# Reshaping a nanobody against the AbiEii toxin

The target was the bacterial nucleotidyl transferase AbiEii, the toxin of a type IV toxin-antitoxin system.

Target sequence: MRRFLPGYRKKNTTMNALYEAAREVCDFMAKRQWKFCIIGGLAVMRWGEARVTQDVDFTLITGFGNEEDFIEPLLDHFSGRIADAASFALANRVLLLQTSSEIPFDISLGALPYEEKIIENATLFSFDDNTVVPTCSADDLFIMKLFAAREKDWRDAEGIVLRQGKKLNLSYISSYLGQLCSATDRPEILDVARRILEGKP

Starting nanobody, numbered sequentially along the chain: QVQLVESGGGMVQPGGSLRLSCAASGFNIGSSYMSWVRRAPGKGPEWVSYIYGDEGRTLYADSVKGRFTISRDNAKNTLYLQMNSLKPEDTALYYCARFYPFIPGLNYWGQGTQVTVSS

Backbone model:
Amino acid sequence: MRRFLPGYRKKNTTMNALYEAAREVCDFMAKRQWKFCIIGGLAVMRWGEARVTQDVDFTLITGFGNEEDFIEPLLDHFSGRIADAASFALANRVLLLQTSSEIPFDISLGALPYEEKIIENATLFSFDDNTVVPTCSADDLFIMKLFAAREKDWRDAEGIVLRQGKKLNLSYISSYLGQLCSATDRPEILDVARRILEGKP
Amino acid sequence: QVQLVESGGGMVQPGGSLRLSCAASGFNIGSSYMSWVRRAPGKGPEWVSYIYGDEGRTLYADSVKGRFTISRDNAKNTLYLQMNSLKPEDTALYYCARFYPFIPGLNYWGQGTQVTVSS
């Protein structure tokens, strides 16, 4: 058996812990037949340019009016990262949790038709031999990264375009990103998306 | 600078109706994701109705479907909730909200208007 260089082993341990956390949370939700998928930085590992990420993000479909049916079991099993995580989740539609290994994870509480479409488009991906989990599509990840609009998110979007190229469904992206940007009065994001899709800065 | 001001609450008997209003300023309501959220005594927030898009697509919680109607007047930059066939369990503080899907914590809330359904 070959020995790793010291720095290499440290890097593998960090990603293994993240993958184990993702599997643990996915198993919890799949056992309950909930509709969910991985989004955010871990989905970037699948579709874009790999980078260090420290948490796991999910979309979970709860609908309107039934959020507590999902929040309660999650808080019974996992720890909240903030005081009164349940009230924060009901007000803000995000549940801030951590695993017993203290790996942070965020669950976005989805109810919109587009959020159901994200789940419909999700597919399984193998991050390692033990971690086969559903992630959002490349198209939906691109949309979410553009809409989030932080500099690191737009760099992630550039990486998705670089890796996926013509596999991206531009008509789908234009339609849904357009709806989101219109609904939030952010039409400038459409120009950024066009430049990124064309490979211009 | 974003402001949401709810009004139209009050006391009403079971089976009655009320119309809530939400005056918005600092943004264009017609292009926004808008919602009504209620908080009943001793309970957390419940998202009851939602409207978005230029065409005004709507969604409702099962608890209010068929009884409540969300609408908006873009010229007045005002959101409405028509509440019919009111029940005692509809008693709550009703909030108007602007929210951002996928970007948690960017929601804006008004101060709320009280609805009390009691004989």

All structures, and all judgments of whether a change raised, lowered or preserved binding, were computed rather than measured.

## The CDR3 loop and its neighbours

Trial 1 changed the binder's proline 104 to isoleucine, and the predicted interaction was essentially undisturbed. Isoleucine kept proline's contact with target Val94 and also reached Phe88, without evident benefit. The starting design was retained.

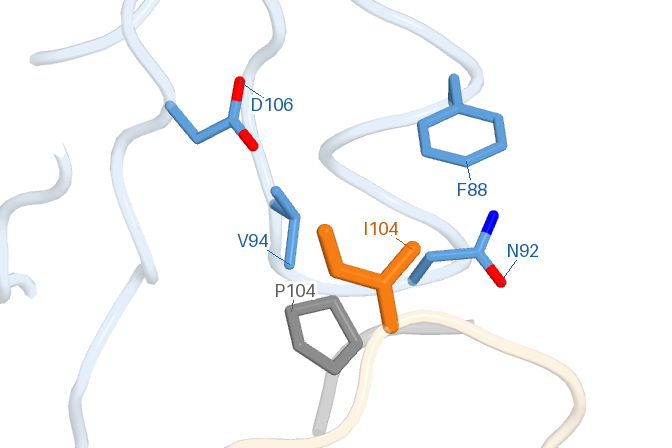
Proline 104 to isoleucine, with the old side chain gray, the new one orange, and target Phe88 and Val94 blue. Only one of the repeated predictions is pictured each time, with dashes for its possible hydrogen bonds; the discussion ignores those that don't recur across predictions.

Trial 2 changed leucine 106 to arginine, giving a variant expected to bind more tightly than the start. Leucine had no steady partner, while arginine lay near target Arg186. Like charges repel, so the contacts did not explain the gain. The change was carried forward.

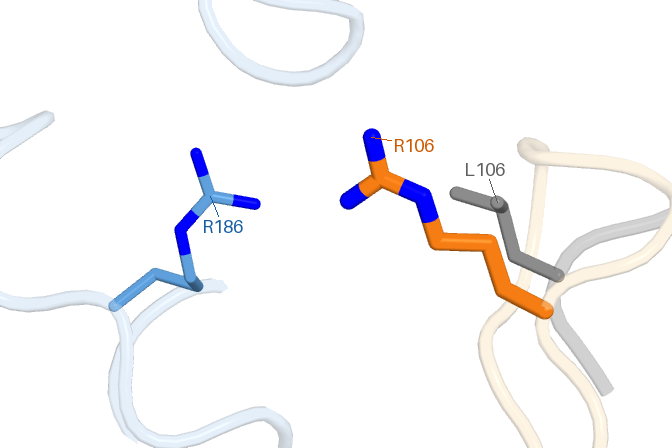
Leucine 106 to arginine, beside target Arg186.

Trial 3 changed tyrosine 52 to valine, isoleucine 103 to glutamine and glycine 105 to leucine. Predicted binding surpassed that of the best design so far. In CDR2, Val52 gave up contact with target Pro113. In CDR3, Gln103 replaced packing against target Phe147 with a hydrogen bond to its backbone, and Leu105 traded a backbone hydrogen bond to target Asn92 for nonpolar contact with Phe88. All three were kept, their individual effects unknown.

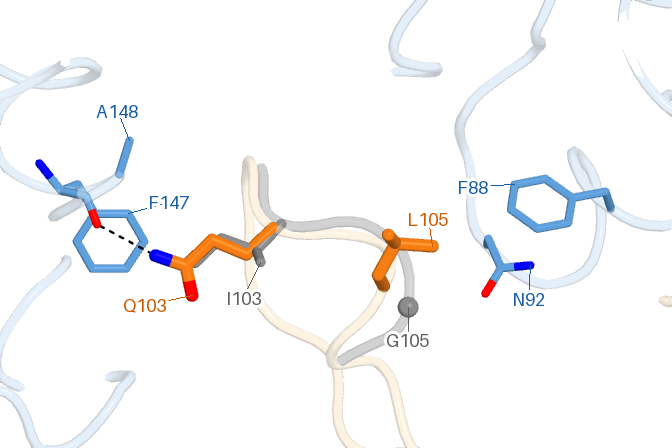
Isoleucine 103 to glutamine and glycine 105 to leucine, with target Phe88, Asn92 and Phe147.

In trial 4, serine 32 to aspartate, proline 101 to serine and proline 104 to glutamate together appeared highly detrimental to predicted binding. No reliable complex emerged. The prolines had rested against target Leu112, Leu180, Asn92 and Val94, a largely nonpolar set that may have suited polar replacements poorly.

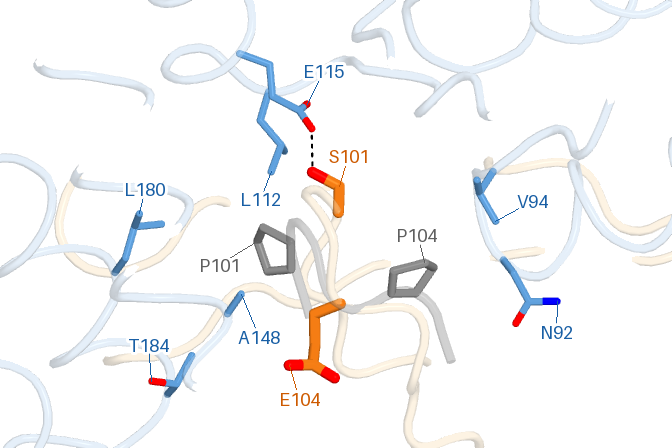
Proline 101 to serine and proline 104 to glutamate, with target Val94, Leu112 and Leu180.

Trial 5 changed arginine 57 to asparagine, phenylalanine 99 to tyrosine, phenylalanine 102 to leucine and proline 104 to isoleucine. With these, the modelled complex seemed more tightly bound, and all four were kept.

The binder shifted position. Asn57 lost arginine's contact with target Pro113, while Tyr99 reached target Phe64 and Arg93 as well as Leu112. Leu102 touched fewer residues than phenylalanine had, but its backbone hydrogen-bonded to target Glu115. Ile104 moved to target Phe147, and Gln103 turned toward target Arg93. The gain may have come from this rearrangement as a whole.

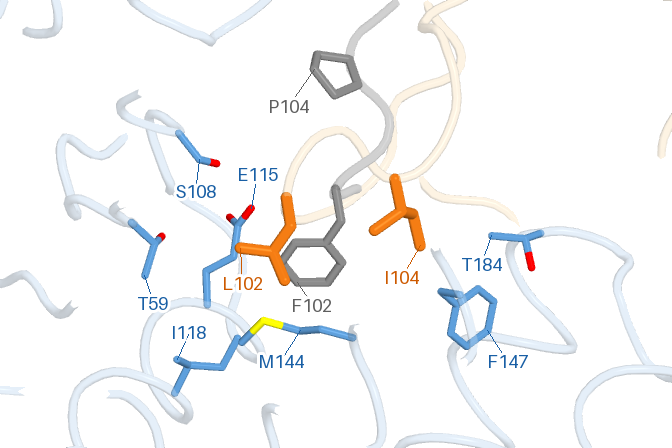
Phenylalanine 102 to leucine and proline 104 to isoleucine, with target Glu115, Ile118, Met144 and Phe147.

Trial 6 changed tyrosine 99 to phenylalanine, glutamine 103 to valine and leucine 105 to glycine, which undermined the predicted interaction. Phe99 held only target Leu112, and Gly105 lost target Thr184. Val103 touched target Phe147, but its side chain could not replace glutamine's hydrogen bonds to target Ser108 and the Arg93 backbone. Any of these losses might have mattered.

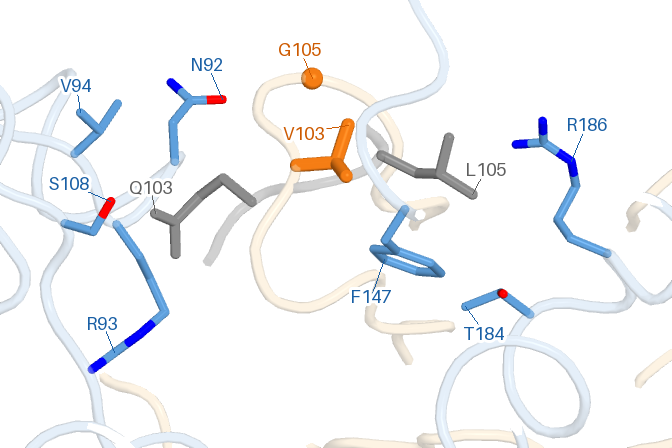
Glutamine 103 to valine and leucine 105 to glycine, with target Arg93, Ser108, Phe147 and Thr184.

Trial 7 changed valine 52 to tyrosine, tyrosine 99 to phenylalanine, leucine 102 to phenylalanine and glutamine 103 to isoleucine. This variant was expected to bind far more weakly than the best design so far, and could not be placed reliably. All four were starting residues, perhaps no longer compatible with a loop now hydrogen-bonded to target Arg93, Ser108 and Glu115.

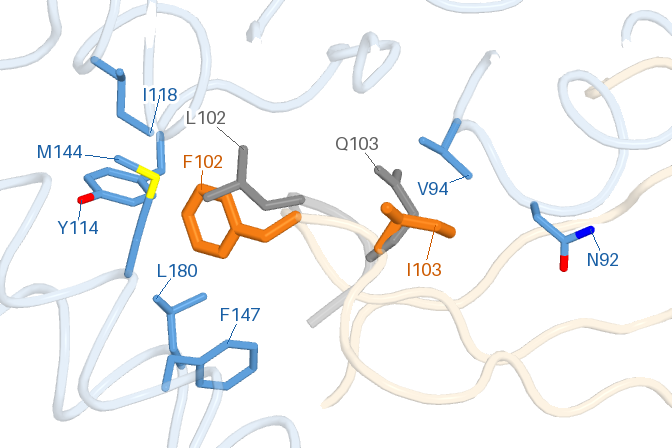
Leucine 102 to phenylalanine and glutamine 103 to isoleucine, with target Val94, Met144 and Phe147.

Trial 8 changed arginine 98 to lysine and glutamine 103 to tyrosine. Predicted binding trailed far behind the best design so far. Lys98 formed a salt bridge with target Asp185, which arginine had only grazed. Tyr103 lay against target Val94 and Ser108 without glutamine's hydrogen bonds, a loss that may have outweighed the new charge pair.

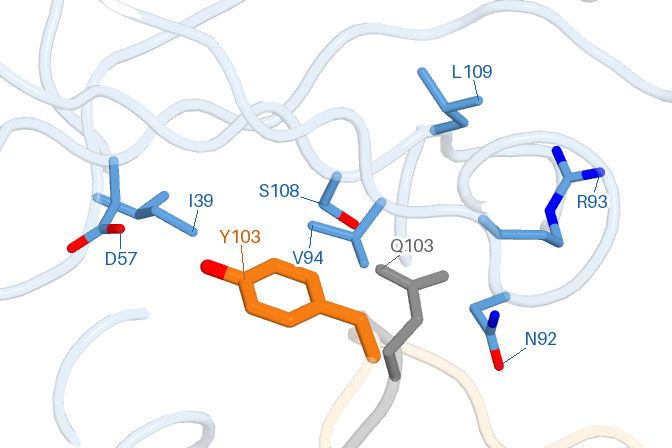
Glutamine 103 to tyrosine, with target Arg93, Val94 and Ser108.

In trial 9, serine 31 to glutamate, proline 101 to glutamate and leucine 102 to aspartate appeared severely detrimental to predicted binding, leaving no dependable structure. Ser31 had hydrogen-bonded to the backbone of target Ser182. The other two had both touched target Glu115 amid nonpolar residues, where acids would plausibly be repelled and costly to bury.

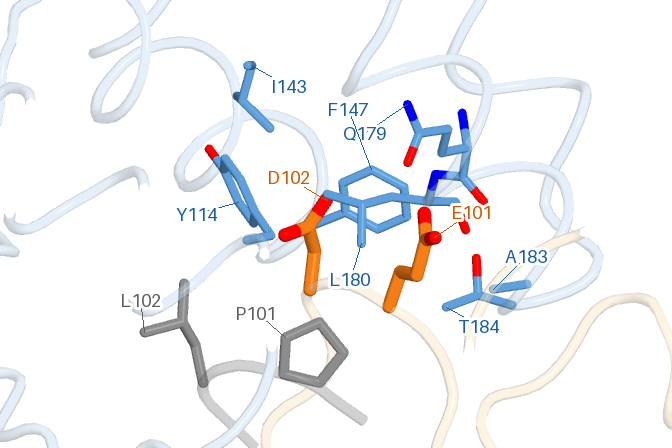
Leucine 102 to aspartate and proline 101 to glutamate, overlaid on the earlier pose, with target Tyr114, Phe147 and Leu180.

Trial 10 changed tyrosine 33 to aspartate, tyrosine 99 to phenylalanine and leucine 102 to phenylalanine. The modelled complex seemed far more loosely bound, and its arrangement was uncertain. Tyr33 in CDR1 had covered target Leu112, Leu180 and Ala183. A small acid probably suited that greasy patch badly, though its effect was not isolated.

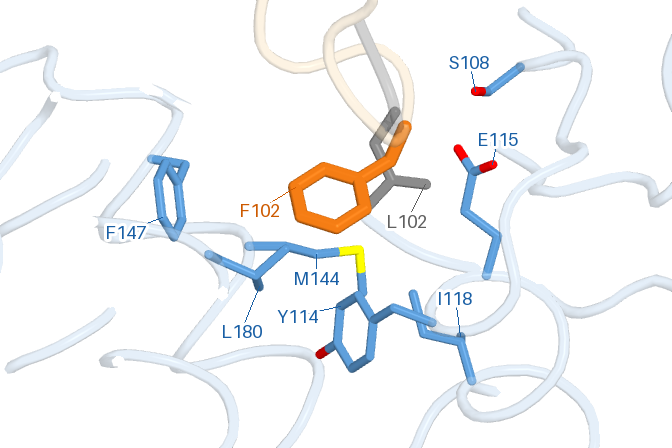
Leucine 102 to phenylalanine, with target Tyr114, Phe147 and Leu180.

Trial 11 changed only leucine 102 to phenylalanine, and the predicted interaction was weakened. The ring added target Tyr114, Phe147 and Leu180 to leucine's partners, but the backbone hydrogen bond to target Glu115 disappeared, and binder Tyr99 and Pro101 lost contacts. The bulkier side chain may have gained its packing at the surrounding loop's expense.

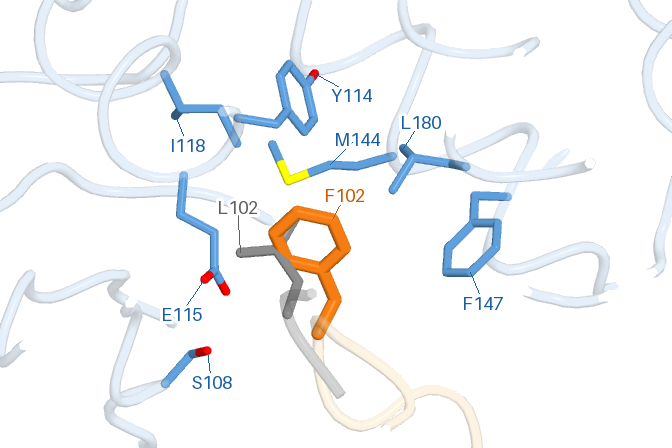
Leucine 102 to phenylalanine, with target Glu115, Ile118 and Met144.

Trial 12 changed leucine 105 to asparagine, giving a variant expected to bind more weakly. Leucine had leaned on target Thr184, whereas asparagine merely brushed target Phe4, and neighbouring contacts rearranged. A sizeable nonpolar side chain may have helped seat the loop, consistent with the trials involving glycine here.

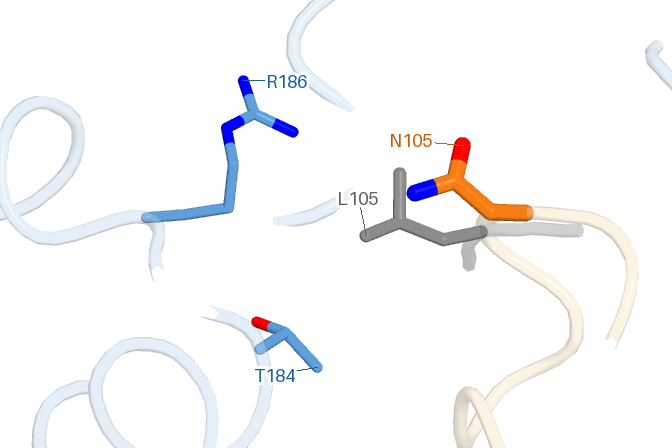
Leucine 105 to asparagine, with target Thr184 and Arg186.

Trial 13 changed tyrosine 50 to phenylalanine and glutamine 103 to tyrosine. Computed binding trailed that of the best design so far. Phe50 in CDR2 kept target Phe64 and Leu112 but lost Pro113. Tyr103 met target Arg2 and again lacked glutamine's hydrogen bonds, a possible cause of the decline.

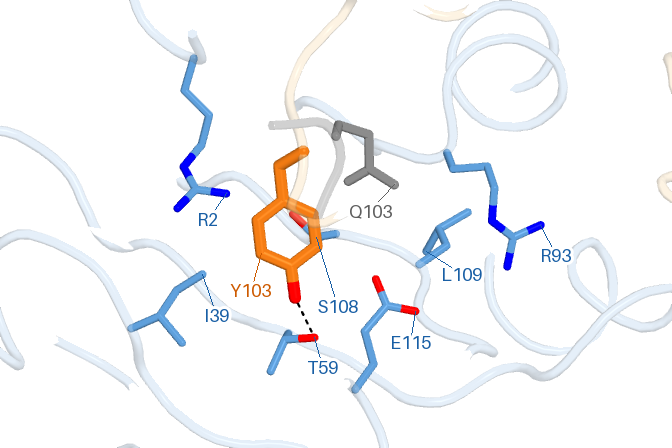
Glutamine 103 to tyrosine, with target Arg2, Arg93 and Ser108.

In trial 14, tyrosine 99 to phenylalanine, proline 101 to glycine and isoleucine 104 to proline appeared strongly detrimental to predicted binding. The binder shifted, although Phe99 kept tyrosine's partners. Gly101 lost target Leu180 and scarcely reached Leu112 and Glu115, while Pro104 left target Phe147 for Arg93 and Val94. Replacing rigid proline with flexible glycine may also have loosened the loop.

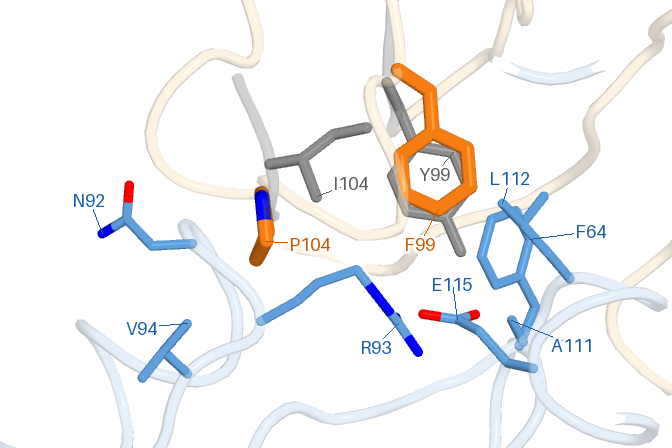
Tyrosine 99 to phenylalanine and isoleucine 104 to proline, with target Phe64, Arg93, Val94 and Leu112.

## The CDR1 and CDR2 face

Trial 15, still starting from the trial 5 design, changed tyrosine 33 to methionine. The predicted interaction was greatly undermined, with no trustworthy placement. Since methionine is nonpolar, the target patch of Leu112, Leu180 and Ala183 seemed to need more than greasiness, perhaps tyrosine's broad, rigid ring.

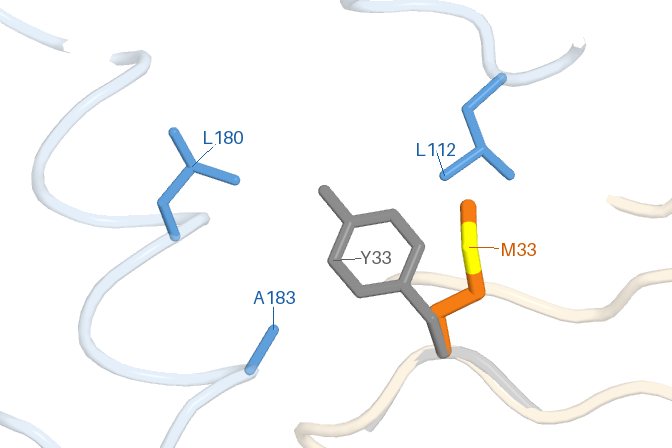
Tyrosine 33 to methionine, overlaid on the earlier pose, with target Leu112, Leu180 and Ala183.

Trial 16 changed serine 32 to phenylalanine, tyrosine 33 to isoleucine and tyrosine 50 to tryptophan. The variant was expected to bind far more weakly, and its position was unresolved. Losing Tyr33 might have sufficed, but the new rings could also have crowded target Ala183, Phe64 or Leu112.

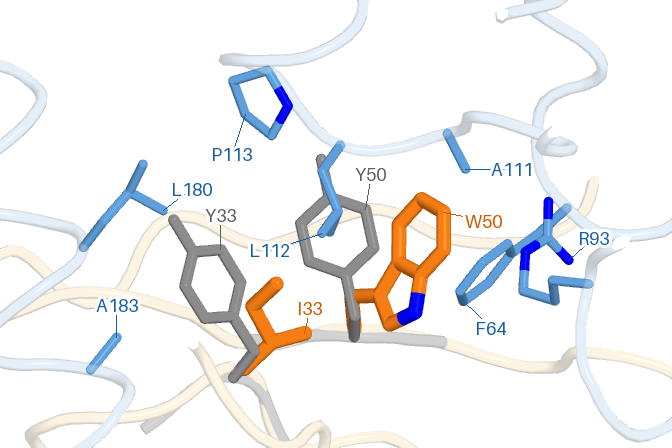
Tyrosine 50 to tryptophan and tyrosine 33 to isoleucine, overlaid on the earlier pose, with target Phe64, Leu112 and Ala183.

Trial 17 changed serine 35 to phenylalanine, and predicted binding fell far short of the best design so far. The ring pressed on target Phe64, which serine had hardly reached, while binder Ala61 and Tyr99 lost that same partner. It may have wedged apart surfaces that already fitted.

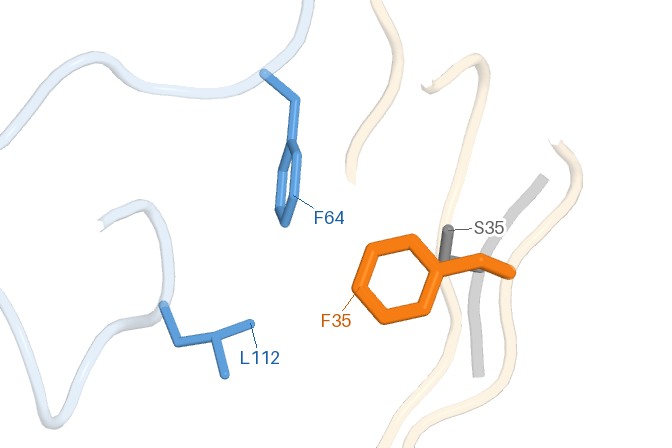
Serine 35 to phenylalanine, with target Phe64 and Leu112.

Trial 18 changed serine 32 to isoleucine and tyrosine 50 to leucine. The modelled complex seemed more tightly bound, and both were kept. Where serine had skimmed target Ala183, Ile32 settled against it and Thr184. Leu50 kept target Phe64 and Leu112 while releasing Pro113. Binder Tyr33 exchanged target Leu180 for Thr184 and gained a hydrogen bond between its backbone and that of target Ala183. Closer seating of CDR1 was a plausible explanation, though neither change was tested alone.

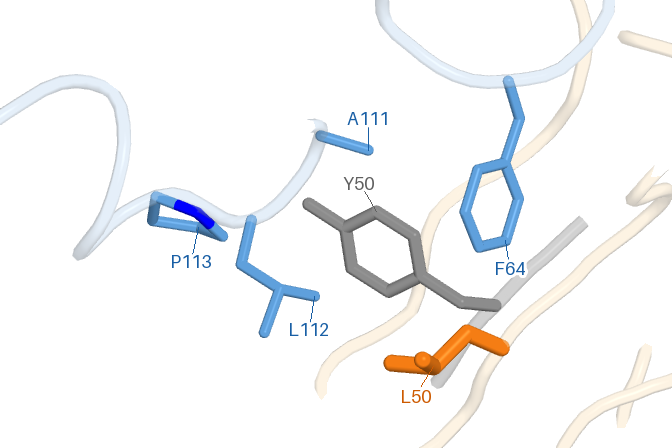
Tyrosine 50 to leucine, with target Phe64, Ala111, Leu112 and Pro113.

## The whole interface

The best design overall combined the changes from trials 2, 3, 5 and 18, and was predicted to bind far better than the start, with a confidently modelled interface.

Final sequence: QVQLVESGGGMVQPGGSLRLSCAASGFNIGSIYMSWVRRAPGKGPEWVSLIVGDEGNTLYADSVKGRFTISRDNAKNTLYLQMNSLKPEDTALYYCARYYPLQILRNYWGQGTQVTVSS

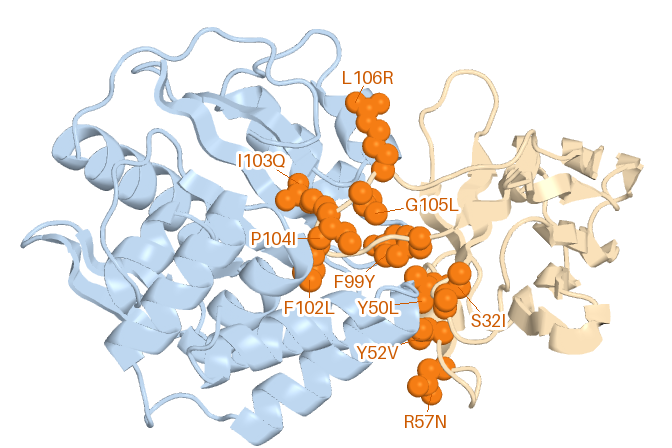
The final complex, with the target pale blue, the binder pale orange and the changed side chains as orange spheres.

The predictions favored mostly nonpolar coverage of this target. In CDR1, that meant isoleucine at 32 and especially tyrosine at 33, against target Ala183 and Thr184. Around target Phe64, binder Trp47, Leu50, Leu59 and Ala61 supplied the packing, with a small serine preferred at 35. The unchanged framework residues Pro45 and Trp109 lay against target Ala91.

In CDR3, they favored Tyr99 and a rigid Pro101 on target Leu112, aliphatic Leu102 and Ile104 on target Phe147, a polar Gln103 near target Ser108, and leucine at 105. Arg106 helped for unexplained reasons. Particular hydrogen bonds seemed less essential: in the final model, Leu102 lacked its bond to target Glu115, and Gln103 bonded through its backbone to target Arg3.

The predictions argued against replacing Tyr33 or placing phenylalanine at 35 or 102. On evidence from combined changes only, they also disfavored tyrosine at 103, replacing Pro101, and putting acids against the target's nonpolar patches.